# Sequence changes in a minibinder for Regulator of ribonuclease activity B

The target is Regulator of ribonuclease activity B from *Pseudoalteromonas atlantica*.

Target sequence: MSTEEQAEWFEFNQETVEALIEDGSDSTKPHTIEYHFAGDDFDVLEKAAVDAFKAGFEVGDAEELMLDDGGTIFCFDAVVERLLDVDLINADTVKLLAIAQKQNVQFDGWGTYFIES

Starting binder sequence: MKNIIKYFLSQKTEYGKLRILMTMDLESGVVNVKLTIFLKGKEITLDMVLEGFDPDDEDFDIDELIKEGKRIIRKKAYEILKNLQ

Predicted starting complex, target first:
Amino acid sequence: MSTEEQAEWFEFNQETVEALIEDGSDSTKPHTIEYHFAGDDFDVLEKAAVDAFKAGFEVGDAEELMLDDGGTIFCFDAVVERLLDVDLINADTVKLLAIAQKQNVQFDGWGTYFIES
Amino acid sequence: MKNIIKYFLSQKTEYGKLRILMTMDLESGVVNVKLTIFLKGKEITLDMVLEGFDPDDEDFDIDELIKEGKRIIRKKAYEILKNLQ
């Protein structure tokens, strides 16, 4: 993973956290952060899920998404409880990008439920 | 007192970036989605409503509503990002 690619992810995470806070999420409370992995090979994606589990994340079952053009994507989430803190999310992102590179799958970003004050 | 659940999804690929805000009204079963696409310095926002959820259905399950809503928006995210050129 290049230094430029890592910096782009850190910027993306900063923007995402800022948007969540601006839209009313309480950054002082734990959030369920769901990091999203995707790939076109179910067995390869499951290897990434095992690596994420070994790295300390809760992992869900890989699921199949059928796109409107008939293409198929498999995906799973790596889940953790974190304060909505960009430094913590960046540290997770470094680990998860390394897993994605190792297994040749995609790390696409993340989602979370809003936590209101 | 509201039964509102908000879920935020942010995705980045080599093709582009997007953010999705999903707002679920658990009393009405209405799911509003605001999707923002970032491409080459442009920002495009789309609004849509997901249908097919009926809170009066005896089989209605809040956890299944949330799961299905998230599945739909992730499918939309991939379709949009795949078609960016």
């Amino acid at each position: 993973m290049s230094t430029e690619e890592q910096a782009e992810w850190f910027e993306f995470n900063q923007e995402t956290v800022e948007a969540l806070i601006e839209d009313g999420s309480d950054s002082t409370k734990p959030h369920t952060i769901e990091y999203h992995f995707a790939g076109d090979d179910f067995d390869v994606l499951e290897k990434a899920a095992v690596d994420a589990f070994k790295a300390g994340f809760e992992v869900g079952d890989a699921e199949e998404l059928m796109l409107d053009d008939g293409g198929t994507i498999f995906c799973f989430d790596a889940v953790v409880e974190r304060l909505l803190d960009v430094d913590l999310i960046n540290a997770d992102t470094v680990k998860l990008l390394a897993i994605a590179q190792k297994q040749n799958v995609q790390f696409d970003g993340w989602g979370t439920y809003f936590i209101e004050s | 007192m509201k039964n509102i659940i908000k879920y935020f999804l942010s995705q980045k690929t080599e093709y582009g970036k997007l953010r999705i805000l999903m707002t679920m009204d658990l009393e009405s079963g209405v799911v509003n989605v605001k999707l923002t696409i970032f491409l080459k310095g442009k920002e495009i926002t789309l609004d849509m409503v997901l249908e097919g959820f009926d809170p009066d259905d005896e089989d209605f399950d809040i956890d299944e509503l949330i799961k299905e809503g998230k599945r739909i928006i992730r499918k939309k995210a991939y379709e949009i990002l795949k078609n960016l050129q």

Each change is judged by how a structure prediction model rates the interface, so structures and outcomes alike are computed rather than measured.

## K6F+Y7S+K17I

With K6F+Y7S+K17I, the modelled interface deteriorates sharply. In the binder's first strand, Y7 originally hydrogen-bonds to target E34 and lies across target G111, T112 and Y113. The pose now shifts, and binder I5 and S7 take the backbone partners that belonged to positions 6 and 8. Binder I17 also gives up a salt bridge to target E15. Losing the tyrosine ring may let the strand slip, though the three changes cannot be separated. The starting binder remains the parent sequence.

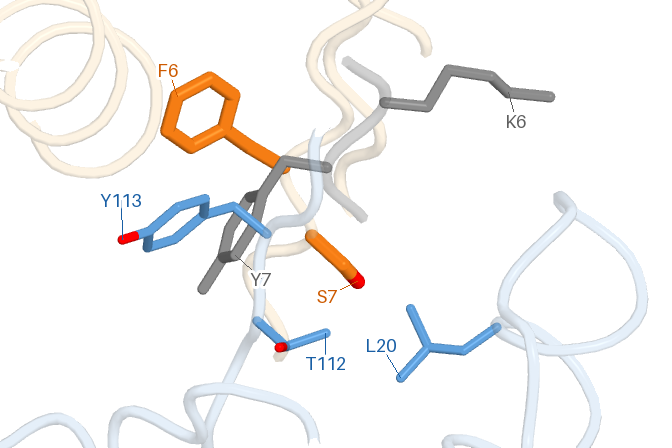
Y7S and K6F near target L20, T112 and Y113, with the old binder laid onto the new pose; old side chains are gray, new ones orange and target residues blue. Only one of the repeated predictions is pictured each time, with dashes for its possible hydrogen bonds; the text goes by what most predictions agree on, which may be fewer bonds.

## L9Y+K12M+K82Y

L9Y+K12M+K82Y leaves the modelled interface about the same. Binder Y9 reaches target H36, W110 and G111, while M12 keeps the lysine's backbone hydrogen bond to target D108. On the binder's helix, Y82 trades a salt bridge with target D69 for contact with target I73. The extra packing brings no net gain.

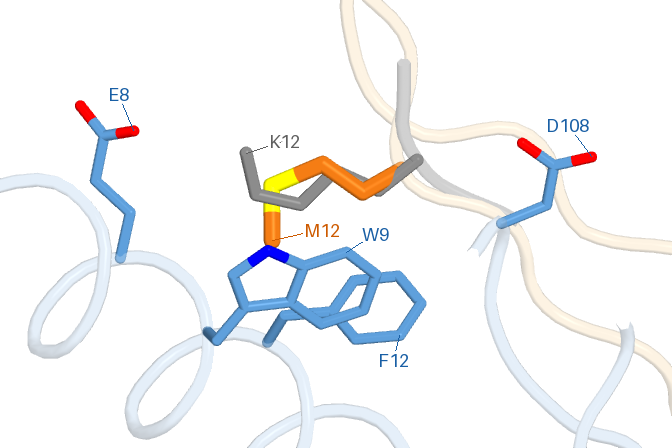
K12M beside target E8, W9, F12 and D108.

## K6Y+Y7N+Y78H

The modelled interface deteriorates greatly under K6Y+Y7N+Y78H. Binder N7 only grazes the surface that tyrosine covered, and positions 6 and 8 lose their backbone hydrogen bonds to target F114 and T112. Binder H78 also touches less of the target than Y78 did. Disrupted strand pairing is a plausible cause, again accompanying changes at positions 6 and 7.

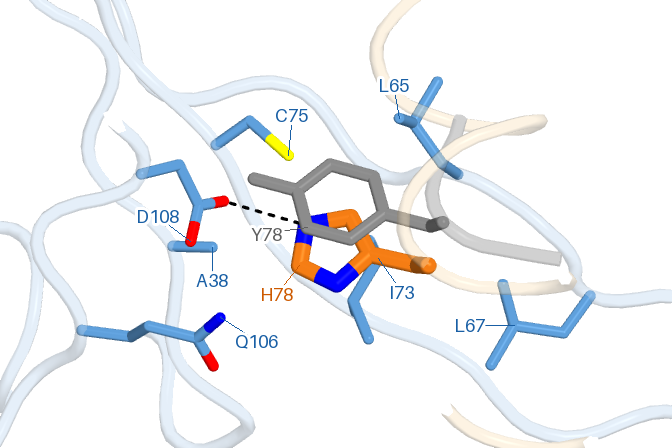
Y78H among target A38, L65, I73 and D108.

## Q11M

Q11M improves the modelled interface. The binder's glutamine rested against target D108, whereas methionine sits loosely near target F12, H36, D108 and G109. Binder T13 picks up contact with target D108, and binder R74 loses its hydrogen bond to target H36. A flexible nonpolar side chain may be easier to shield from water here, but the contacts do not clearly explain the gain. This variant becomes the parent sequence.

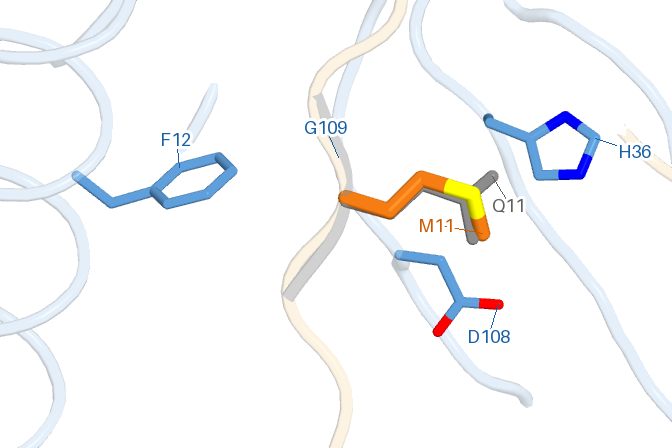
Q11M with target F12, H36, D108 and G109.

## R74I+K75W+E79W

After R74I+K75W+E79W, the modelled interface is essentially unchanged. The binder's helix gives up salt bridges to target E34, D77 and D68. Binder I74 still touches target H36, W75 lies against target L67 and D68, and W79 makes little contact. Those charge pairs appear replaceable, perhaps helped by a new one between binder R71 and target E63.

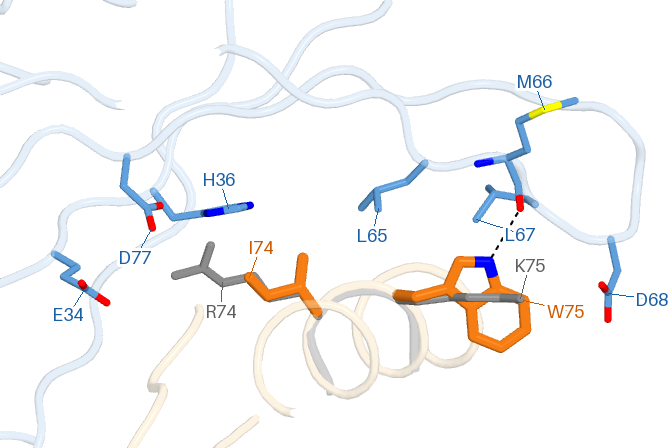
K75W and R74I near target E34, H36, L67, D68 and D77.

## Y7V+F8L+K70I

Y7V+F8L+K70I makes the modelled interface deteriorate. In the parent sequence, binder Y7 and K70 both engage target E34 and Y113. Valine keeps only the Y113 contact, and isoleucine hardly reaches either residue. Binder L8 preserves its backbone pairing but loses target T16. Stripping polar partners from the target's E34 carboxylate could contribute, although no single change is isolated.

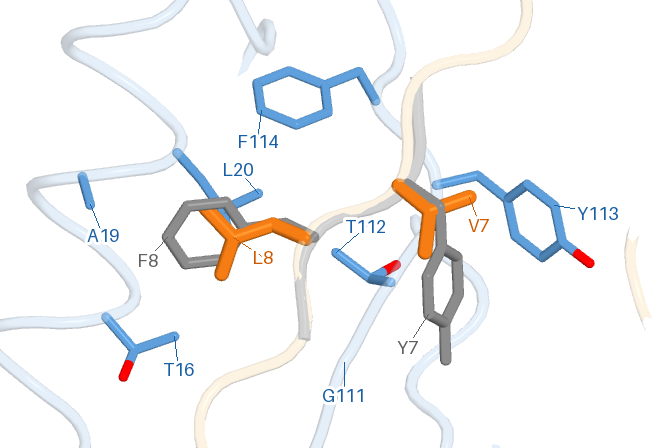
F8L and Y7V facing target T16, L20, T112, Y113 and F114.

## Y7W+F8W+K12M

The modelled interface holds steady with Y7W+F8W+K12M. Binder W7 retains the hydrogen bond to target E34 and contact with target T112 and Y113, suggesting that another aromatic hydrogen-bond donor can stand in for tyrosine. Binder W8 fits against target T16, A19, L20 and F114, while M12 keeps the lysine's packing without its salt bridge to target E8.

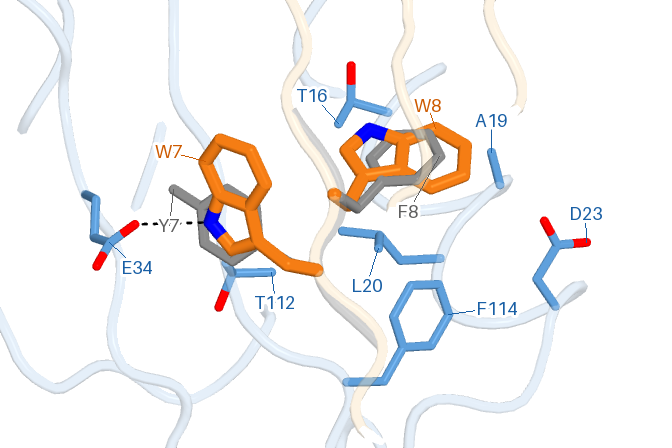
F8W and Y7W with target T16, A19, L20, E34, T112 and F114.

## K6M+S10V+R71W

K6M+S10V+R71W has little effect on the modelled interface. Binder M6 and V10 lose side-chain hydrogen bonds to target D23 and T16, respectively, yet both keep their backbone pairing. Binder W71 spreads over target E63, E64 and L65, where arginine made only a glancing contact. Along the strand, the backbone bonds may matter more than these two side-chain bonds.

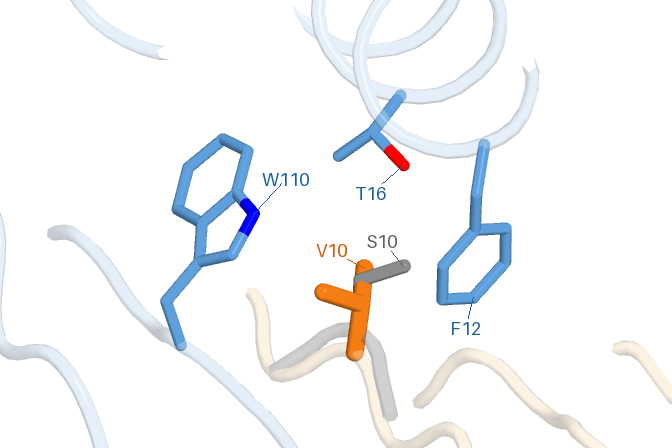
S10V beside target F12, T16 and W110.

## S10A+R74K+E79L

With S10A+R74K+E79L, the modelled interface neither improves nor deteriorates appreciably. Binder A10 still nestles against target F12 and T16 without the serine hydroxyl. Binder K74 keeps the salt bridge to target D77 but drops the one to E34, and position 79 moves from target L67 and D68 to D69. The hydroxyl at position 10 again looks dispensable.

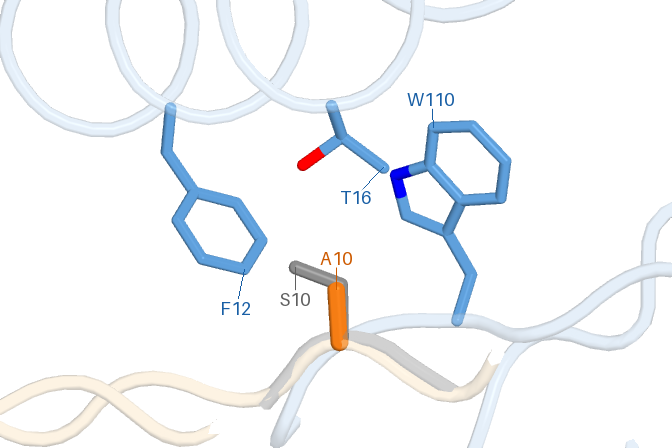
S10A against target F12, T16 and W110.

## F8L+M11F+E79K

F8L+M11F+E79K gives a modelled interface on a par with that of the parent sequence. Binder L8 loses target T16 but holds L20 and F114, and binder F11 settles against target H36 and D108. Binder K79 replaces a like-charge encounter with target D68 by a salt bridge. That looks attractive, but such pairs compete with water and often yield little.

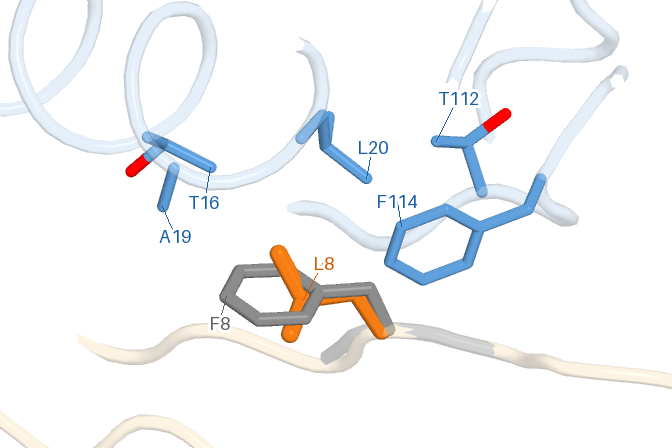
F8L among target T16, A19, L20, T112 and F114.

## R19Y

The modelled interface deteriorates with R19Y. On the binder's second strand, arginine only brushes E15, T16 and A19 of the target helix. Tyrosine contacts target F12 and hydrogen-bonds to target E15, so the local contacts do not explain the decline. Removing a positive charge near an acidic residue, or accommodating the hydroxyl, might carry a cost in this setting.

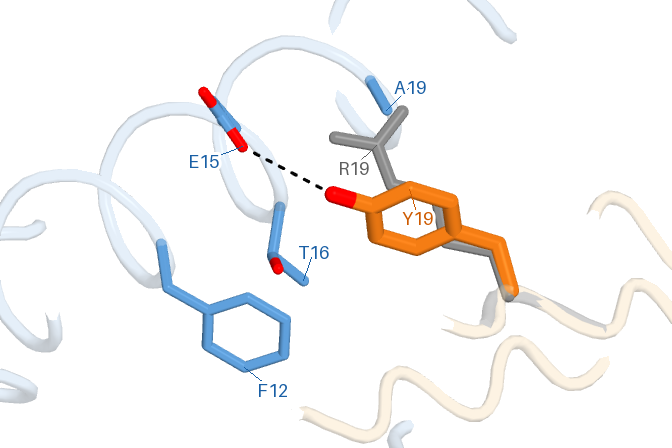
R19Y alongside target F12, E15, T16 and A19.

## E79V

E79V makes no real difference to the modelled interface. The binder's glutamate touched target L67 and hydrogen-bonded to the backbone of target D68, despite their matching charges. Valine largely withdraws from this region. Lost contact and relieved repulsion may cancel, or the position may simply contribute little.

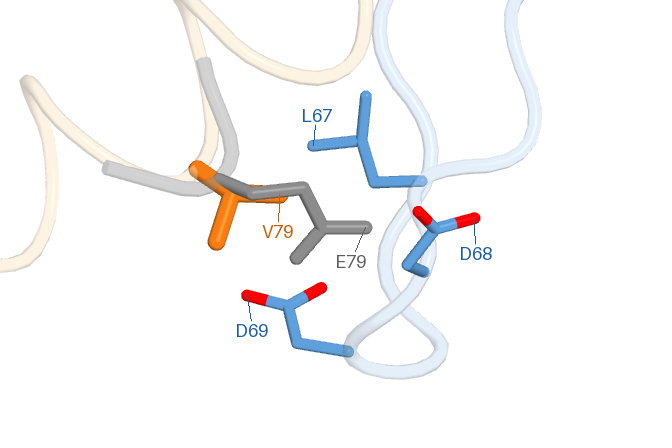
E79V near target L67, D68 and D69.

## K6R

Under K6R, the modelled interface stays level. Arginine reproduces the binder lysine's contacts with target D23 and F114 and adds a salt bridge to target E116. Elsewhere, binder R74 loses its bridge to target E34. Once more, rearranging charge pairs brings no evident benefit, and the parent sequence still carries only Q11M.

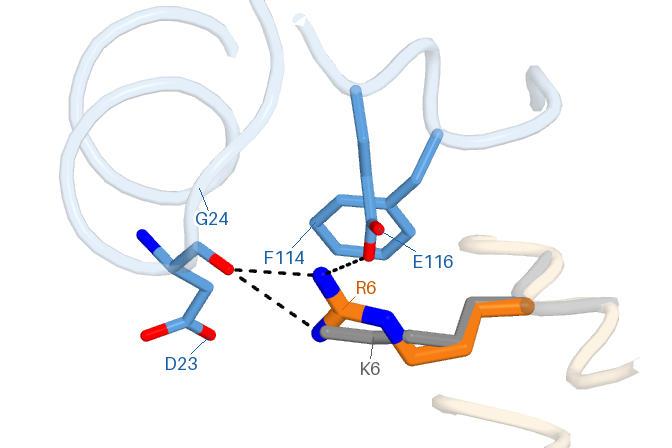
K6R with target D23, G24, F114 and E116.

## S10A+K17P+R19F

S10A+K17P+R19F improves the modelled interface slightly. All three residues face the target helix: binder A10 touches target F12 and T16, P17 meets target F12 and E15, and F19 lies along target E15, T16 and A19, which arginine only skimmed. Together they may form a better nonpolar cover for the helix. Phenylalanine sits differently from the earlier tyrosine, but its neighbours have changed too, so it cannot take sole credit. All three changes enter the parent sequence.

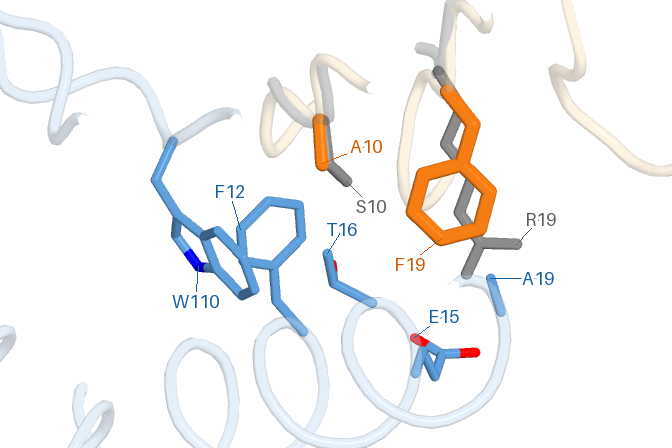
S10A and R19F facing target F12, E15, T16, A19 and W110.

## Y78H

On its own, Y78H leaves the modelled interface much as it was. Binder H78 keeps a hydrogen bond to target H36 and contact with target I73, while letting go of target A38, L65 and D108. The tyrosine's broad footprint thus seems unnecessary. By inference, the earlier decline with K6Y+Y7N+Y78H owes more to the strand changes, though the parent sequence differs.

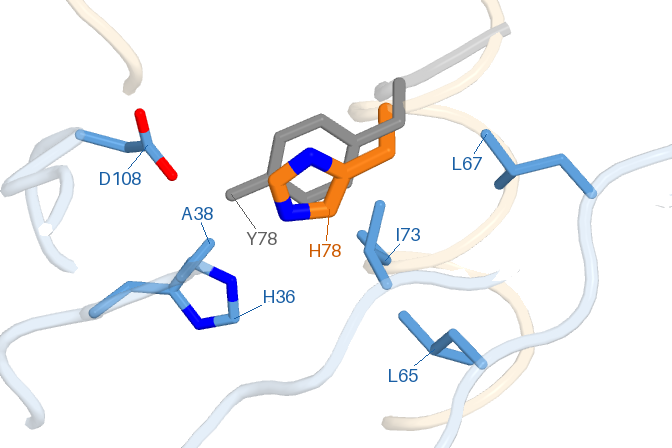
Y78H surrounded by target H36, A38, L65, I73 and D108.

## M11H

The modelled interface is little altered by M11H. Binder M11, which by now rests against target H36 and D108, gives way to a histidine that hydrogen-bonds to target H36 and touches D108 and G109. Meanwhile binder Y78 loses its hold on target H36, so one interaction may just substitute for another.

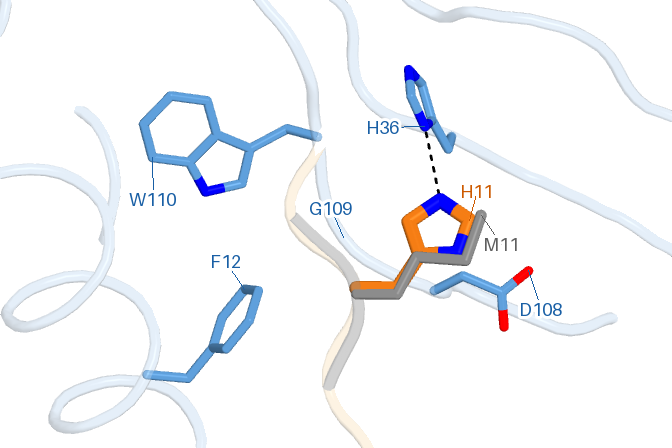
M11H near target H36, D108, G109 and W110.

## F19M

F19M produces a comparable modelled interface. Methionine covers the same target residues as the binder's phenylalanine: E15, T16 and A19. In this parent sequence, a flexible nonpolar chain appears to serve as well as an aromatic ring.

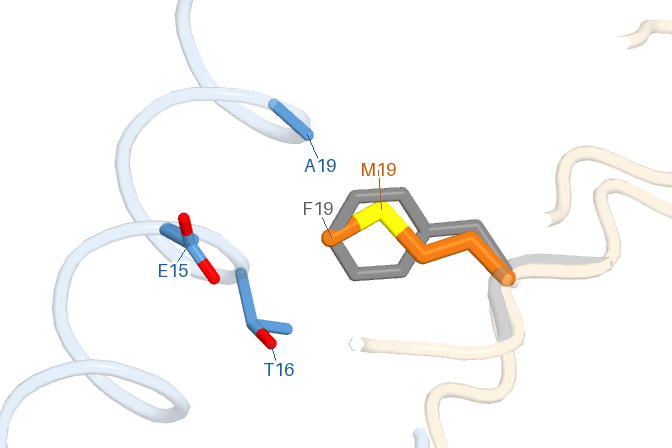
F19M against target E15, T16 and A19.

## F8L+V30P+R74Y

With F8L+V30P+R74Y, the modelled interface improves a little. Binder Y74 replaces the salt bridge to target D77 with hydrogen bonds to target H36 and D77. Binder L8 keeps target L20 and F114 while losing T16, and binder K6 gains interactions with target D23. P30, in a binder loop, has no consistent contact with the target. The tyrosine's bonding or a stiffer loop could help, but neither is tested alone. This variant becomes the parent sequence.

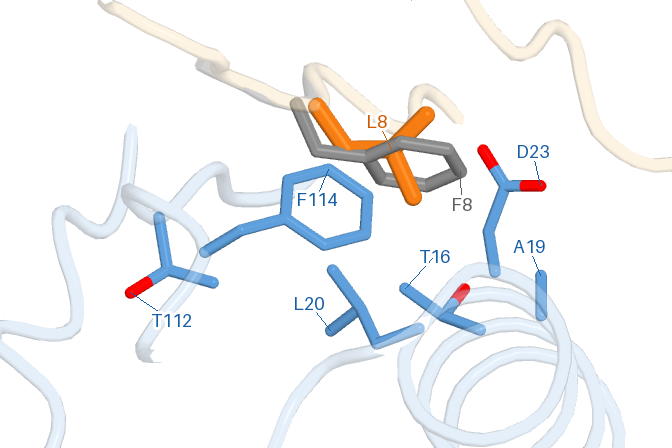
F8L beside target T16, L20, D23, T112 and F114.

## M11Y+P17K+Y78H

M11Y+P17K+Y78H brings no appreciable shift in the modelled interface. Binder Y11 gains a hydrogen bond to target H36 as positions 74 and 78 lose theirs, and binder K17 forms a salt bridge with target E15. The contacts seem to be redistributed without net benefit, and the changes are not kept.

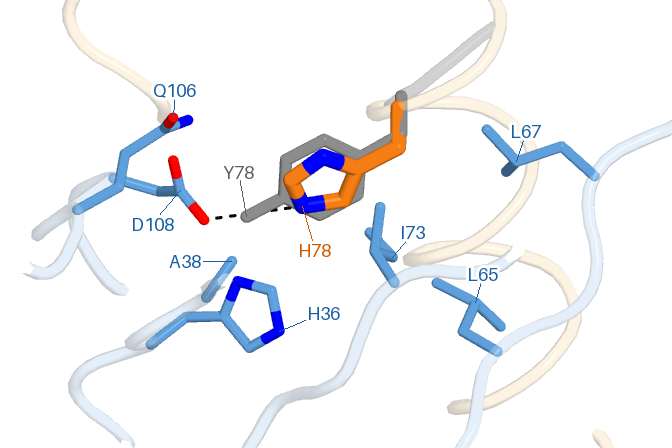
Y78H with target H36, A38, I73, Q106 and D108.

## The resulting binder

The best design is the variant carrying F8L+S10A+Q11M+K17P+R19F+V30P+R74Y. Its modelled interface is greatly improved over the start and is predicted with confidence.

Final sequence: MKNIIKYLLAMKTEYGPLFILMTMDLESGPVNVKLTIFLKGKEITLDMVLEGFDPDDEDFDIDELIKEGKRIIYKKAYEILKNLQ

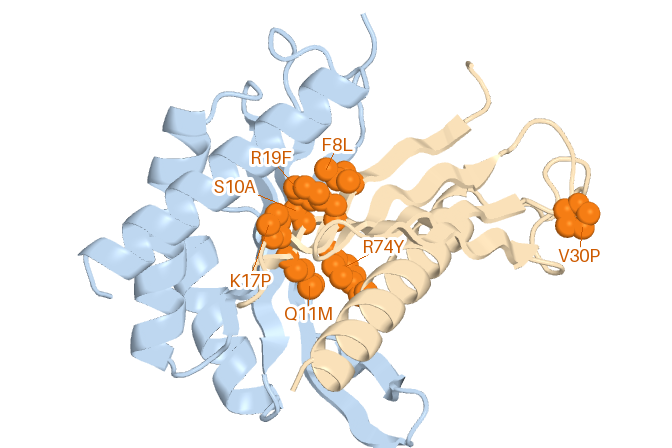
The whole final complex, with the target pale blue, the binder pale orange and side chains that differ from the start as orange spheres.

## What this target wants from a binder

The predictions favor a binder strand whose positions 6, 8, 10 and 12 pair with the backbone of target F114, T112, W110 and D108. At binder position 7, they favor tyrosine or tryptophan, an aromatic that covers target Y113 and hydrogen-bonds to target E34. Small residues there are best avoided: every variant carrying one deteriorates, although always alongside other changes. Binder K70 engages the same two target residues and is prudent to keep.

Facing the target helix, the predictions favor a nonpolar surface: leucine or an aromatic at binder position 8, a small residue at 10, and phenylalanine or methionine at 19. Position 17 accepts proline or lysine, while tyrosine introduced alone at 19 is disfavored.

Near target H36 and D108, methionine at binder position 11 is preferred to glutamine, and ring-bearing residues do about as well. Tyrosine at 74, linking target H36 and D77, belongs to the best combination, and position 78 accepts tyrosine or histidine. Position 79 tolerates varied chemistry, and extra salt bridges around the edges of the site offer little predicted gain.